# Shaping a minibinder for a protein-disulfide isomerase

The binder covers two neighbouring surfaces on the protein-disulfide isomerase of Robiginitomaculum sp. One is a patch of helices and loops, rich in aromatic residues and methionines and edged with aspartates. The other is an extended segment near the target's N-terminus. The 84-residue minibinder lays its first helix on the patch and pairs its third strand with the segment.

Target sequence: MLSTGKRDIFMRKIFMVTLASVMFSGCAHAQDGHANKSTGAKPHVQTNATYKLYDADANAMVDIDKAMARARVRGTKVMIVMGANWCHDSRSFAARLDKPKFQTLIADNYELVYVSAGTDPGQKDQNRDVSKRFGVDAIVGTPTVFIAAADGTVLNADSAGYWRNAESIPVDMSYAYLDMYAKNKVPTPNE

Starting binder: MEEEKILVPKPYVFRLLAKVQDKYDKYKGEENKEEAYKEMIKELREEAKKYRKTSKESDEKVIIRIEPLEDGGLKVYVEEVLEE

Predicted starting complex, target first:
């Protein structure tokens, strides 16, 4: 560490994502812990209708068409967030985008559309025509975050569904991911 | 089975984690966990190698540590490499 060279490397930060047989990742696990239906903020918590980020009554296909039109004019990407108000990872993702660090990145580079995947706890089959439009017959969890070019070409097909783990993803990794797509820095070794 | 560490440029960490999650279902269904684990790690290393070839020299790198569990599961860690 004290050397003037760069040879002293220390590992300081560990973030855990457990994939095996545990039910700790994704919305099935955390939905109860967060929603409890009244997680830490929640007695306090209004109904799903009061928290309208994932609006089940919206016409998602029209919203997406408008976003693509804006993306063509502005030279931006389209971000389609299929999520649910009952889902803590869906809420965590949205809250992360509200942080000041992300607000500028999103406002400058993305046409953001939130799409309801369902209103009942555990429901993820509303607006299935949206996920089909972006190459996924049925999403496996919420949120699923598609990043697309203005012409609808999906850029992040290999990772769109991983966002169902949004709460466990470190903030700086989420930022780097979104910045990479925003700045066209993504290699295409996989389509 | 021993834990494995994979060096990944920071912008591509999320993509590699998504690969790990996709490969997990195949891995946990295999009768020979040790052979399946080695094959999974080999595939992940090849993917990370593509990311390193594509990335800028200036991109920060992290370590993805994969720990096989006795029950046939995996733990995955993202570790930052800090200098000075």
């Amino acid at each position: 560490m004290l050397s003037t060279g760069k040879r002293d490397i220390f590992m300081r930060k560990i973030f855990m994502v457990t994939l095996a047989s545990v039910m700790f990742s994704g919305c099935a696990h955390a939905q109860d812990g967060h929603a409890n239906k009244s997680t830490g903020a929640k007695p306090h918590v209004q109904t799903n209708a009061t928290y309208k980020l994932y609006d089940a009554d919206a016409n998602a296909m029209v919203d997406i068409d408008k976003a693509m039109a804006r993306a063509r004019v502005r030279g931006t990407k389209v971000m389609i967030v299929m999520g649910a108000n009952w889902c803590h990872d869906s809420r965590s993702f949205a809250a992360r985008l509200d942080k000041p660090k992300f607000q500028t990145l999103i406002a400058d580079n993305y046409e953001l559309v939130y799409v309801s995947a369902g209103t009942d706890p555990g429901q993820k089959d509303q607006n299935r025509d949206v996920s089909k439009r972006f190459g996924v017959d049925a999403i496996v969890g919420t949120p699923t975050v598609f990043i697309a070019a203005a012409d609808g070409t999906v850029l992040n097909a290999d990772s769109a569904g991983y966002w169902r783990n949004a709460e466990s993803i470190p903030v700086d990794m989420s930022y780097a991911y979104l910045d990479m797509y925003a700045k066209n820095k993504v290699p295409t070794p996989n389509e | 089975m021993e834990e494995e560490k994979i060096l990944v440029p920071k912008p591509y960490v999320f993509r590699l984690l998504a690969k790990v999650q996709d490969k997990y279902d195949k891995y946990k269904g295999e009768e020979n966990k040790e052979e399946a684990y080695k094959e999974m790690i080999k595939e992940l290393r090849e993917e990370a190698k593509k990311y390193r070839k594509t990335s800028k020299e200036s991109d920060e790198k992290v370590i993805i540590r994969i720990e096989p569990l006795e029950d046939g599961g995996l733990k995955v860690y993202v570790e930052e490499v800090l200098e000075e």

All structures and binding outcomes here are computed predictions, not measurements. Each round is made from the running best and compared with it. Residues belong to the binder unless marked as the target's.

## The first helix and the aromatic patch

F14, in the first helix, rests against target S159, Y162, W163, I169 and Y177. Is complex formation favoured or disfavoured by F14->Y?

Strongly favoured, in the prediction, and Y14 enters the running best. The tyrosine keeps target W163, I169 and Y177, leaves S159 and Y162, reaches A166 and hydrogen-bonds to S174. This largely aromatic site seems to have room for a polar group.

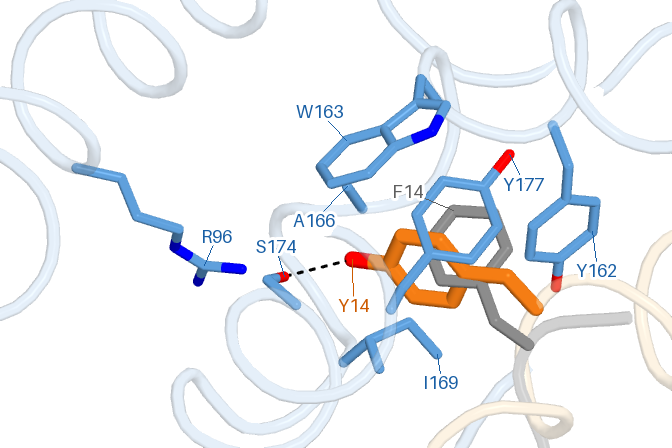
F14->Y, with the old side chain in gray, the new one in orange and target residues, including W163, S174 and Y177, in blue. Throughout, dashed lines are the polar contacts of just the one model drawn; the discussion ignores those that don't recur across predictions.

Y14 now holds that hydrogen bond, while L69, in the second strand, only grazes target A20. What does Y14->T + L69->F do to affinity?

It raises predicted affinity greatly, and both replacements are carried forward. T14 sits against target Y162, W163 and Y177 without the bond to S174, and F69 has no lasting partner. A compact side chain may let the helix settle better among the rings, but neither replacement can be credited alone.

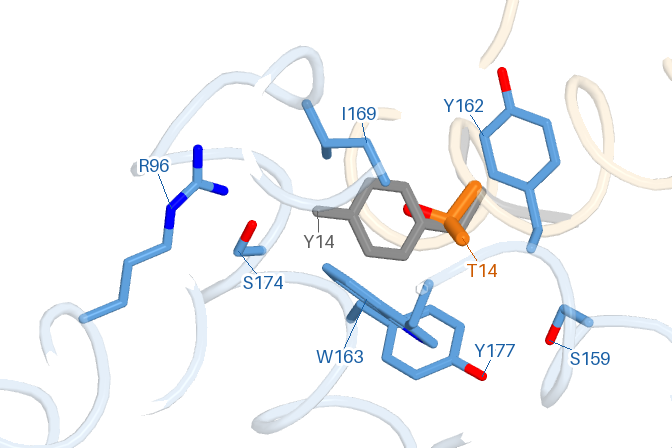
Y14->T among target residues including Y162, W163 and Y177.

Y12 lies against target M180 and P187, and K50, in the second helix, brushes target N190. What is the effect of Y12->V + K50->R on binding?

Negative, as modelled, so the pair is set aside. V12 keeps only target M180, R50 makes no regular contact, and R15 loses its hydrogen bond to the backbone of target P187. Valine may be too short to span the methionine and proline, though the other replacement could contribute.

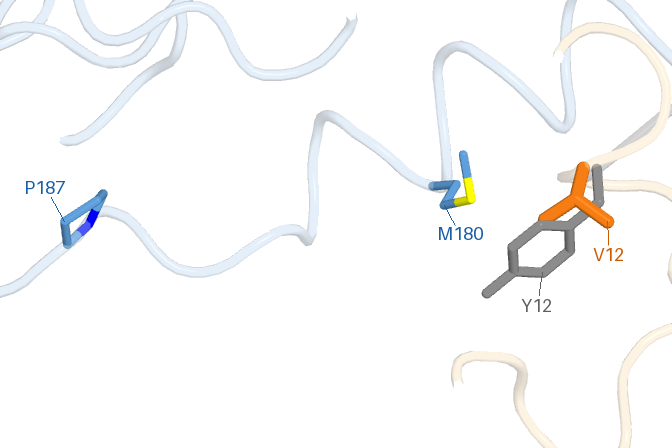
Y12->V beside target M180 and P187.

V20, further along the first helix, touches target L19, while E47 in the second helix has no settled partner. How does predicted binding respond to V20->L + E47->D?

With no clear change, so the running best stands. Neither new residue holds a target contact, which suggests that the touch between position 20 and target L19 matters little.

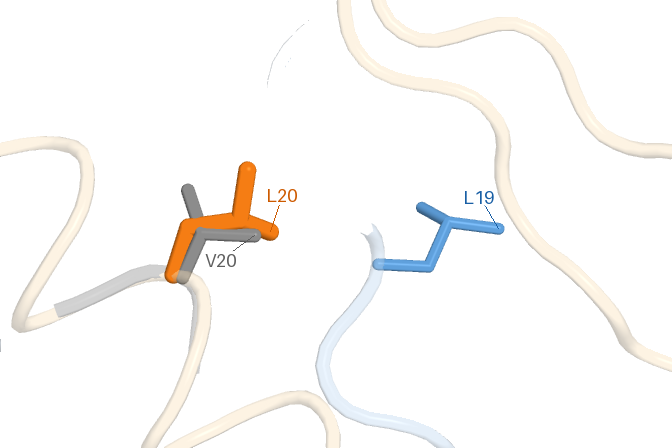
V20->L near target L19.

## The pairing strand and its surroundings

A18, in the first helix, nestles against target S159 and Y162. V78, in the third strand, pairs its backbone with target F15 and touches M173. Could A18->V + V78->W weaken the interaction?

Yes, it is predicted to weaken it severely, and the pair is dropped. No reliable bound arrangement emerges, so there are no new contacts to read. Both replacements add bulk at the interface, and crowding at either site is plausible.

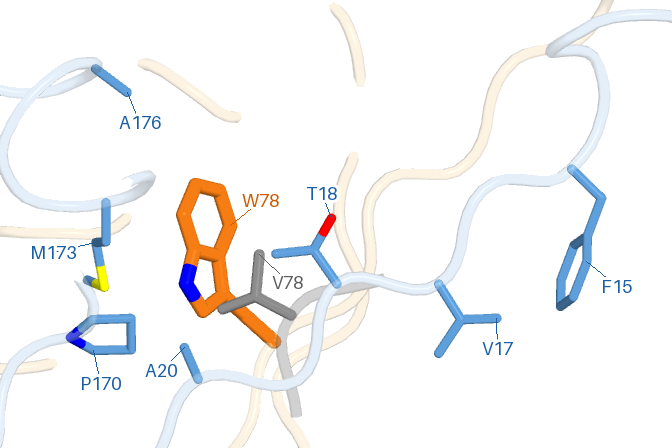
V78->W with target residues including F15, V17 and M173.

T54, in the second helix, leans on target P187. Does T54->L favour or disfavour complex formation?

Neither; predicted formation is about the same, and T54 stays. The binder shifts, and L54 finds no steady partner. Hydrogen bonds from R15 to target P187 and from V76 to target V17 disappear, as does the contact of Y77 with target M16. The contacts do not explain why this costs so little.

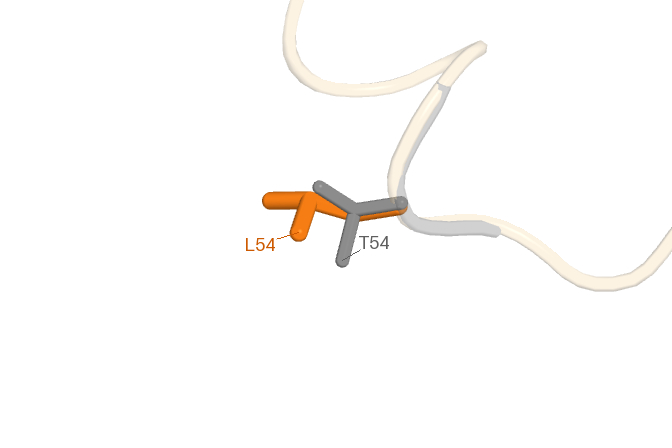
T54->L, with the old binder laid onto the new pose and no target residue close enough to draw.

V20 touches target L19, and E83, in the tail beyond the third strand, skims target D8. What happens to affinity with V20->H + E83->H?

Computed affinity hardly moves, and neither histidine is kept. H20 just reaches target A20, H83 rests on target F10, and L82 gains a backbone hydrogen bond with target M11. Contacts between a tail and a loop may be too mobile to add much.

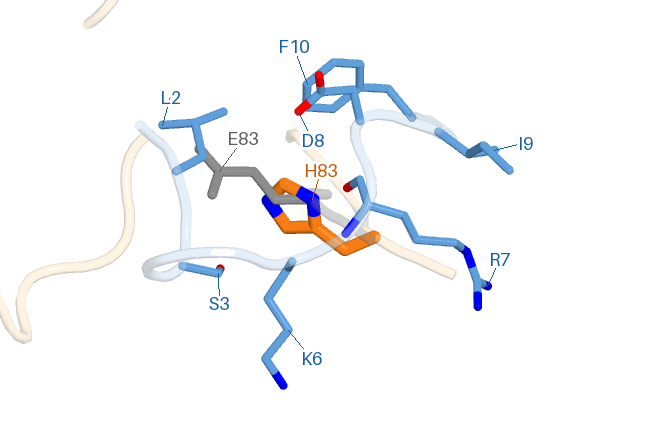
E83->H near target D8, I9 and F10.

Y12 spans target M180 and P187, while L74, in the third strand, lightly touches target L19 and A20. Which way does Y12->K + L74->V move binding?

The predicted effect is strongly negative, and the running best is retained. Neither new residue stays in contact, and the binder shifts, parting R15 and T54 from target P187. Losing the tyrosine's broad ring is a plausible cause, although this round cannot separate it from the change to the strand.

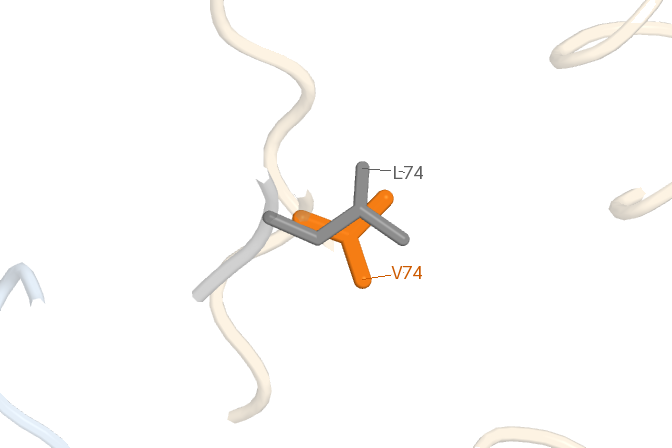
L74->V, with the old binder superimposed on the new pose and no target residue near enough to show.

L74 has only that glancing contact with target L19 and A20. Briefly, what does L74->K mean for binding?

It impairs predicted binding, so leucine stays. K74 grazes target T18 and L19, while Y24, V78 and E80 lose their packing against target A20, M173 and K13, respectively. Leucine may help seat the strand within the binder, a job for which a charged side chain is poorly suited.

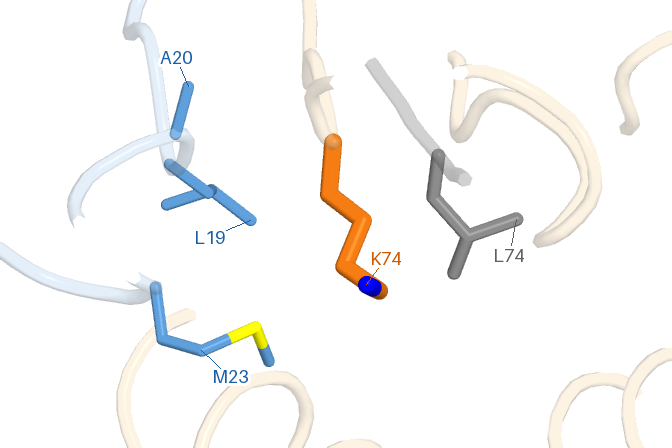
L74->K beside target L19, A20 and M23.

E80, just past the strand, forms a salt bridge with target K13 but lies near the like charge of target D172. E84 has no regular partner. Could E80->Y + E84->R weaken the interaction?

Unlikely; it is expected to stay similar, and the pair is not adopted. Y80 lies against target F15, D172 and M173 and hydrogen-bonds to D172, while R84 remains free. New packing and relief from repulsion may roughly offset the lost salt bridge.

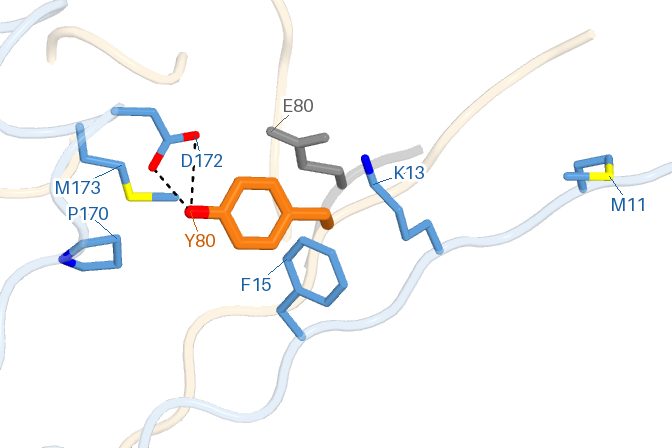
E80->Y among target K13, F15, D172 and M173.

## The helix faces and the tail

E47, in the second helix, makes no sustained contact with the target. Is complex formation favoured or disfavoured by E47->F?

Neither, in the prediction, and E47 remains. F47 reaches target E191, the last residue of the chain. A charged and probably mobile terminus is likely to offer a phenyl ring little shelter from water.

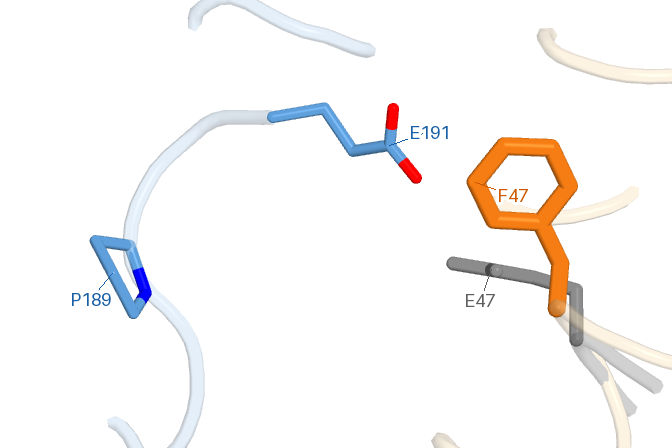
E47->F near target P189 and E191.

A18 sets its methyl group against target S159 and Y162. What does A18->W do to affinity?

It lowers predicted affinity sharply, and alanine is kept. The binder can no longer be placed on the target with confidence. The helix probably approaches too closely here to admit an indole ring, a reading that also fits the earlier round containing A18->V.

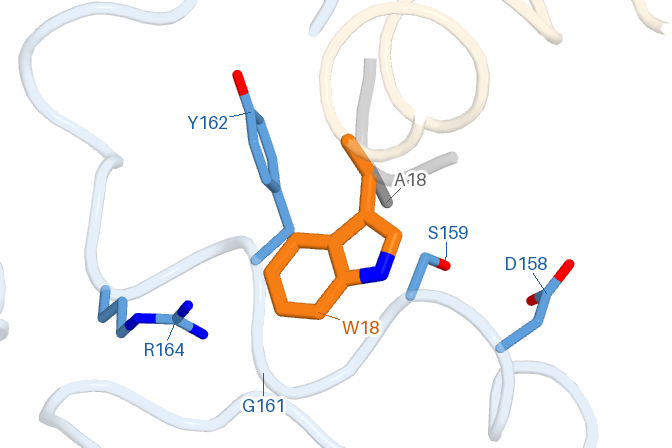
A18->W with target D158, S159, G161, Y162 and R164.

In the same helix, V13 touches target M173 and Q21 touches target Y162. What is the effect of V13->L + Q21->Y on binding?

Strongly negative, as computed, so both are left behind. L13 still meets target M173, and Y21 spreads across target V17, L19, M23 and Y162. Elsewhere, R65 approaches the like charge of target K13, and E80 stops packing against that lysine. Repulsion or crowding may outweigh the extra contact, but the contacts give no firm explanation.

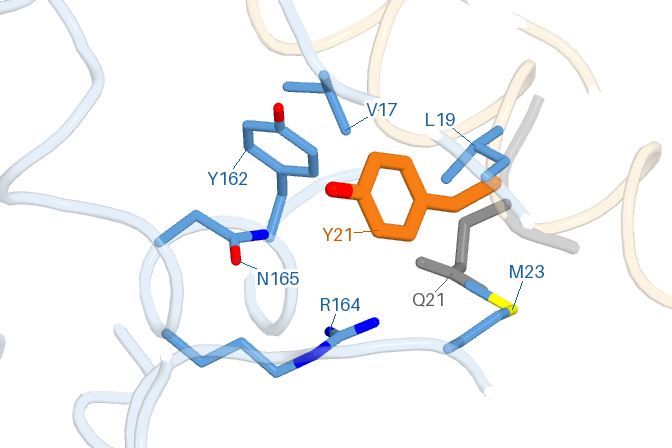
Q21->Y among target V17, L19, M23 and Y162.

V81, in the tail, rests on target F10. Could V81->W weaken the interaction?

Unlikely; modelled binding stays similar, and the running best is unchanged. W81 has no stable contact, but L82 now meets target F10. The tail seems able to substitute one hydrophobic neighbour for another.

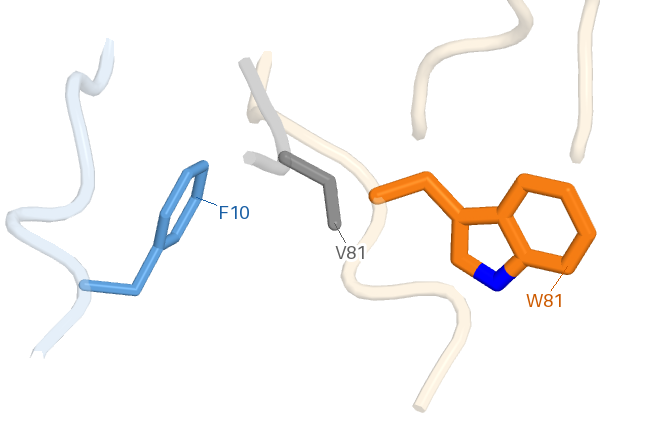
V81->W near target F10.

## Around target D158

R15, in the first helix, forms a salt bridge with target D158 and a hydrogen bond to the backbone of target P187. How does binding fare with R15->K?

Predicted binding is impaired, and arginine stays. K15 preserves the salt bridge but hydrogen-bonds to target Y181 instead of P187. Charge alone appears insufficient, and arginine's longer reach and branched tip may bridge the two target loops better. The lost bond is unlikely to be the whole reason, since T54->L also loses it with little effect.

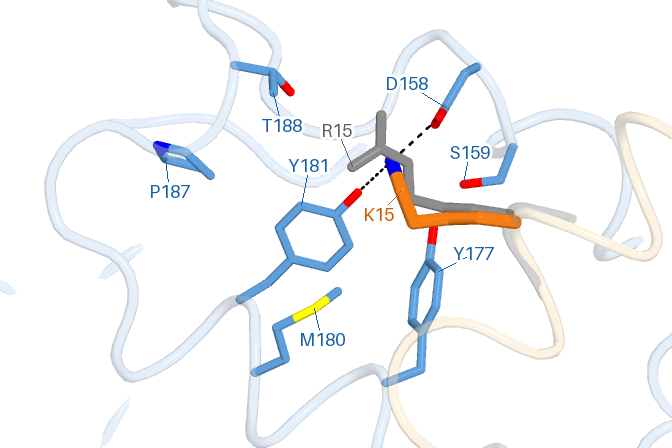
R15->K among target residues including D158, Y181 and P187.

Y51, in the second helix, makes only faint contact with target D158. Does Y51->Q favour or disfavour complex formation?

It is predicted to disfavour it, so tyrosine is retained. Q51 has no lasting contact, and the binder moves, separating R15 and T54 from target P187 and bringing Q21 against target F24. The ring may brace this part of the binder more than it grips the target.

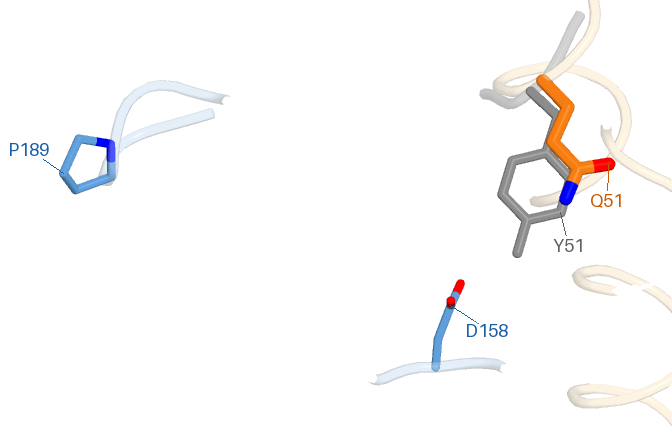
Y51->Q beside target D158 and P189.

R15 links target D158 and P187, and V20 touches target L19. What does R15->W + V20->W do to affinity?

It lowers computed affinity greatly, and neither is kept. W15 lies against target Y177, M180, Y181 and V186 and hydrogen-bonds to Y181, while W20 still meets target L19. The salt bridge is gone, and P11 loses target A176 and M180. The ring at position 15 may be disturbing the helix's fit, though W20 could share responsibility.

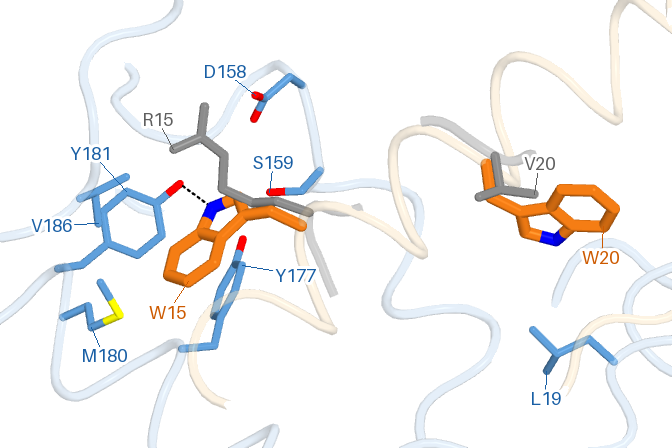
R15->W + V20->W with target residues including L19, D158, Y177, M180 and Y181.

## The whole interface

The best design in the series comes from the second round. It differs from the start by F14->T + L69->F and ranks far above it in predicted binding.

Final binder: MEEEKILVPKPYVTRLLAKVQDKYDKYKGEENKEEAYKEMIKELREEAKKYRKTSKESDEKVIIRIEPFEDGGLKVYVEEVLEE

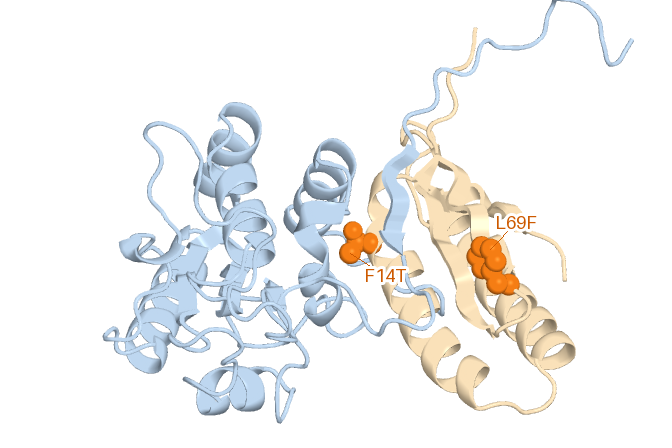
The final complex, with the target in pale blue, the binder in pale orange and the changed side chains, T14 and F69, as orange spheres.

The predictions favour a first helix that fits closely against the target's aromatic patch. At position 14, tyrosine outranks phenylalanine, and threonine ranks higher still in the company of F69. Position 15 favours arginine facing target D158, and position 18 favours a small alanine against target S159 and Y162. Tyrosine at position 12 appears worth keeping over target M180 and P187, although the evidence comes from paired replacements. K10, with its salt bridge to target D172, and the nonpolar P11, V13 and L17 also line this face.

Alongside the helix, V76 and V78 pair their backbones with target V17 and F15. The predictions also favour keeping the hydrophobic L74 and aromatic Y51, despite their slight direct contact. The replacements tried at positions 47 and 54 and in the tail make little difference, as do the pairs containing leucine or histidine at position 20.

The changes to avoid are bulk at position 18, lysine at 15 or 74, glutamine at 51, and the paired enlargements at 18 and 78, 13 and 21, or 15 and 20. On this surface, a side chain that touches more of the target does not reliably improve predicted binding.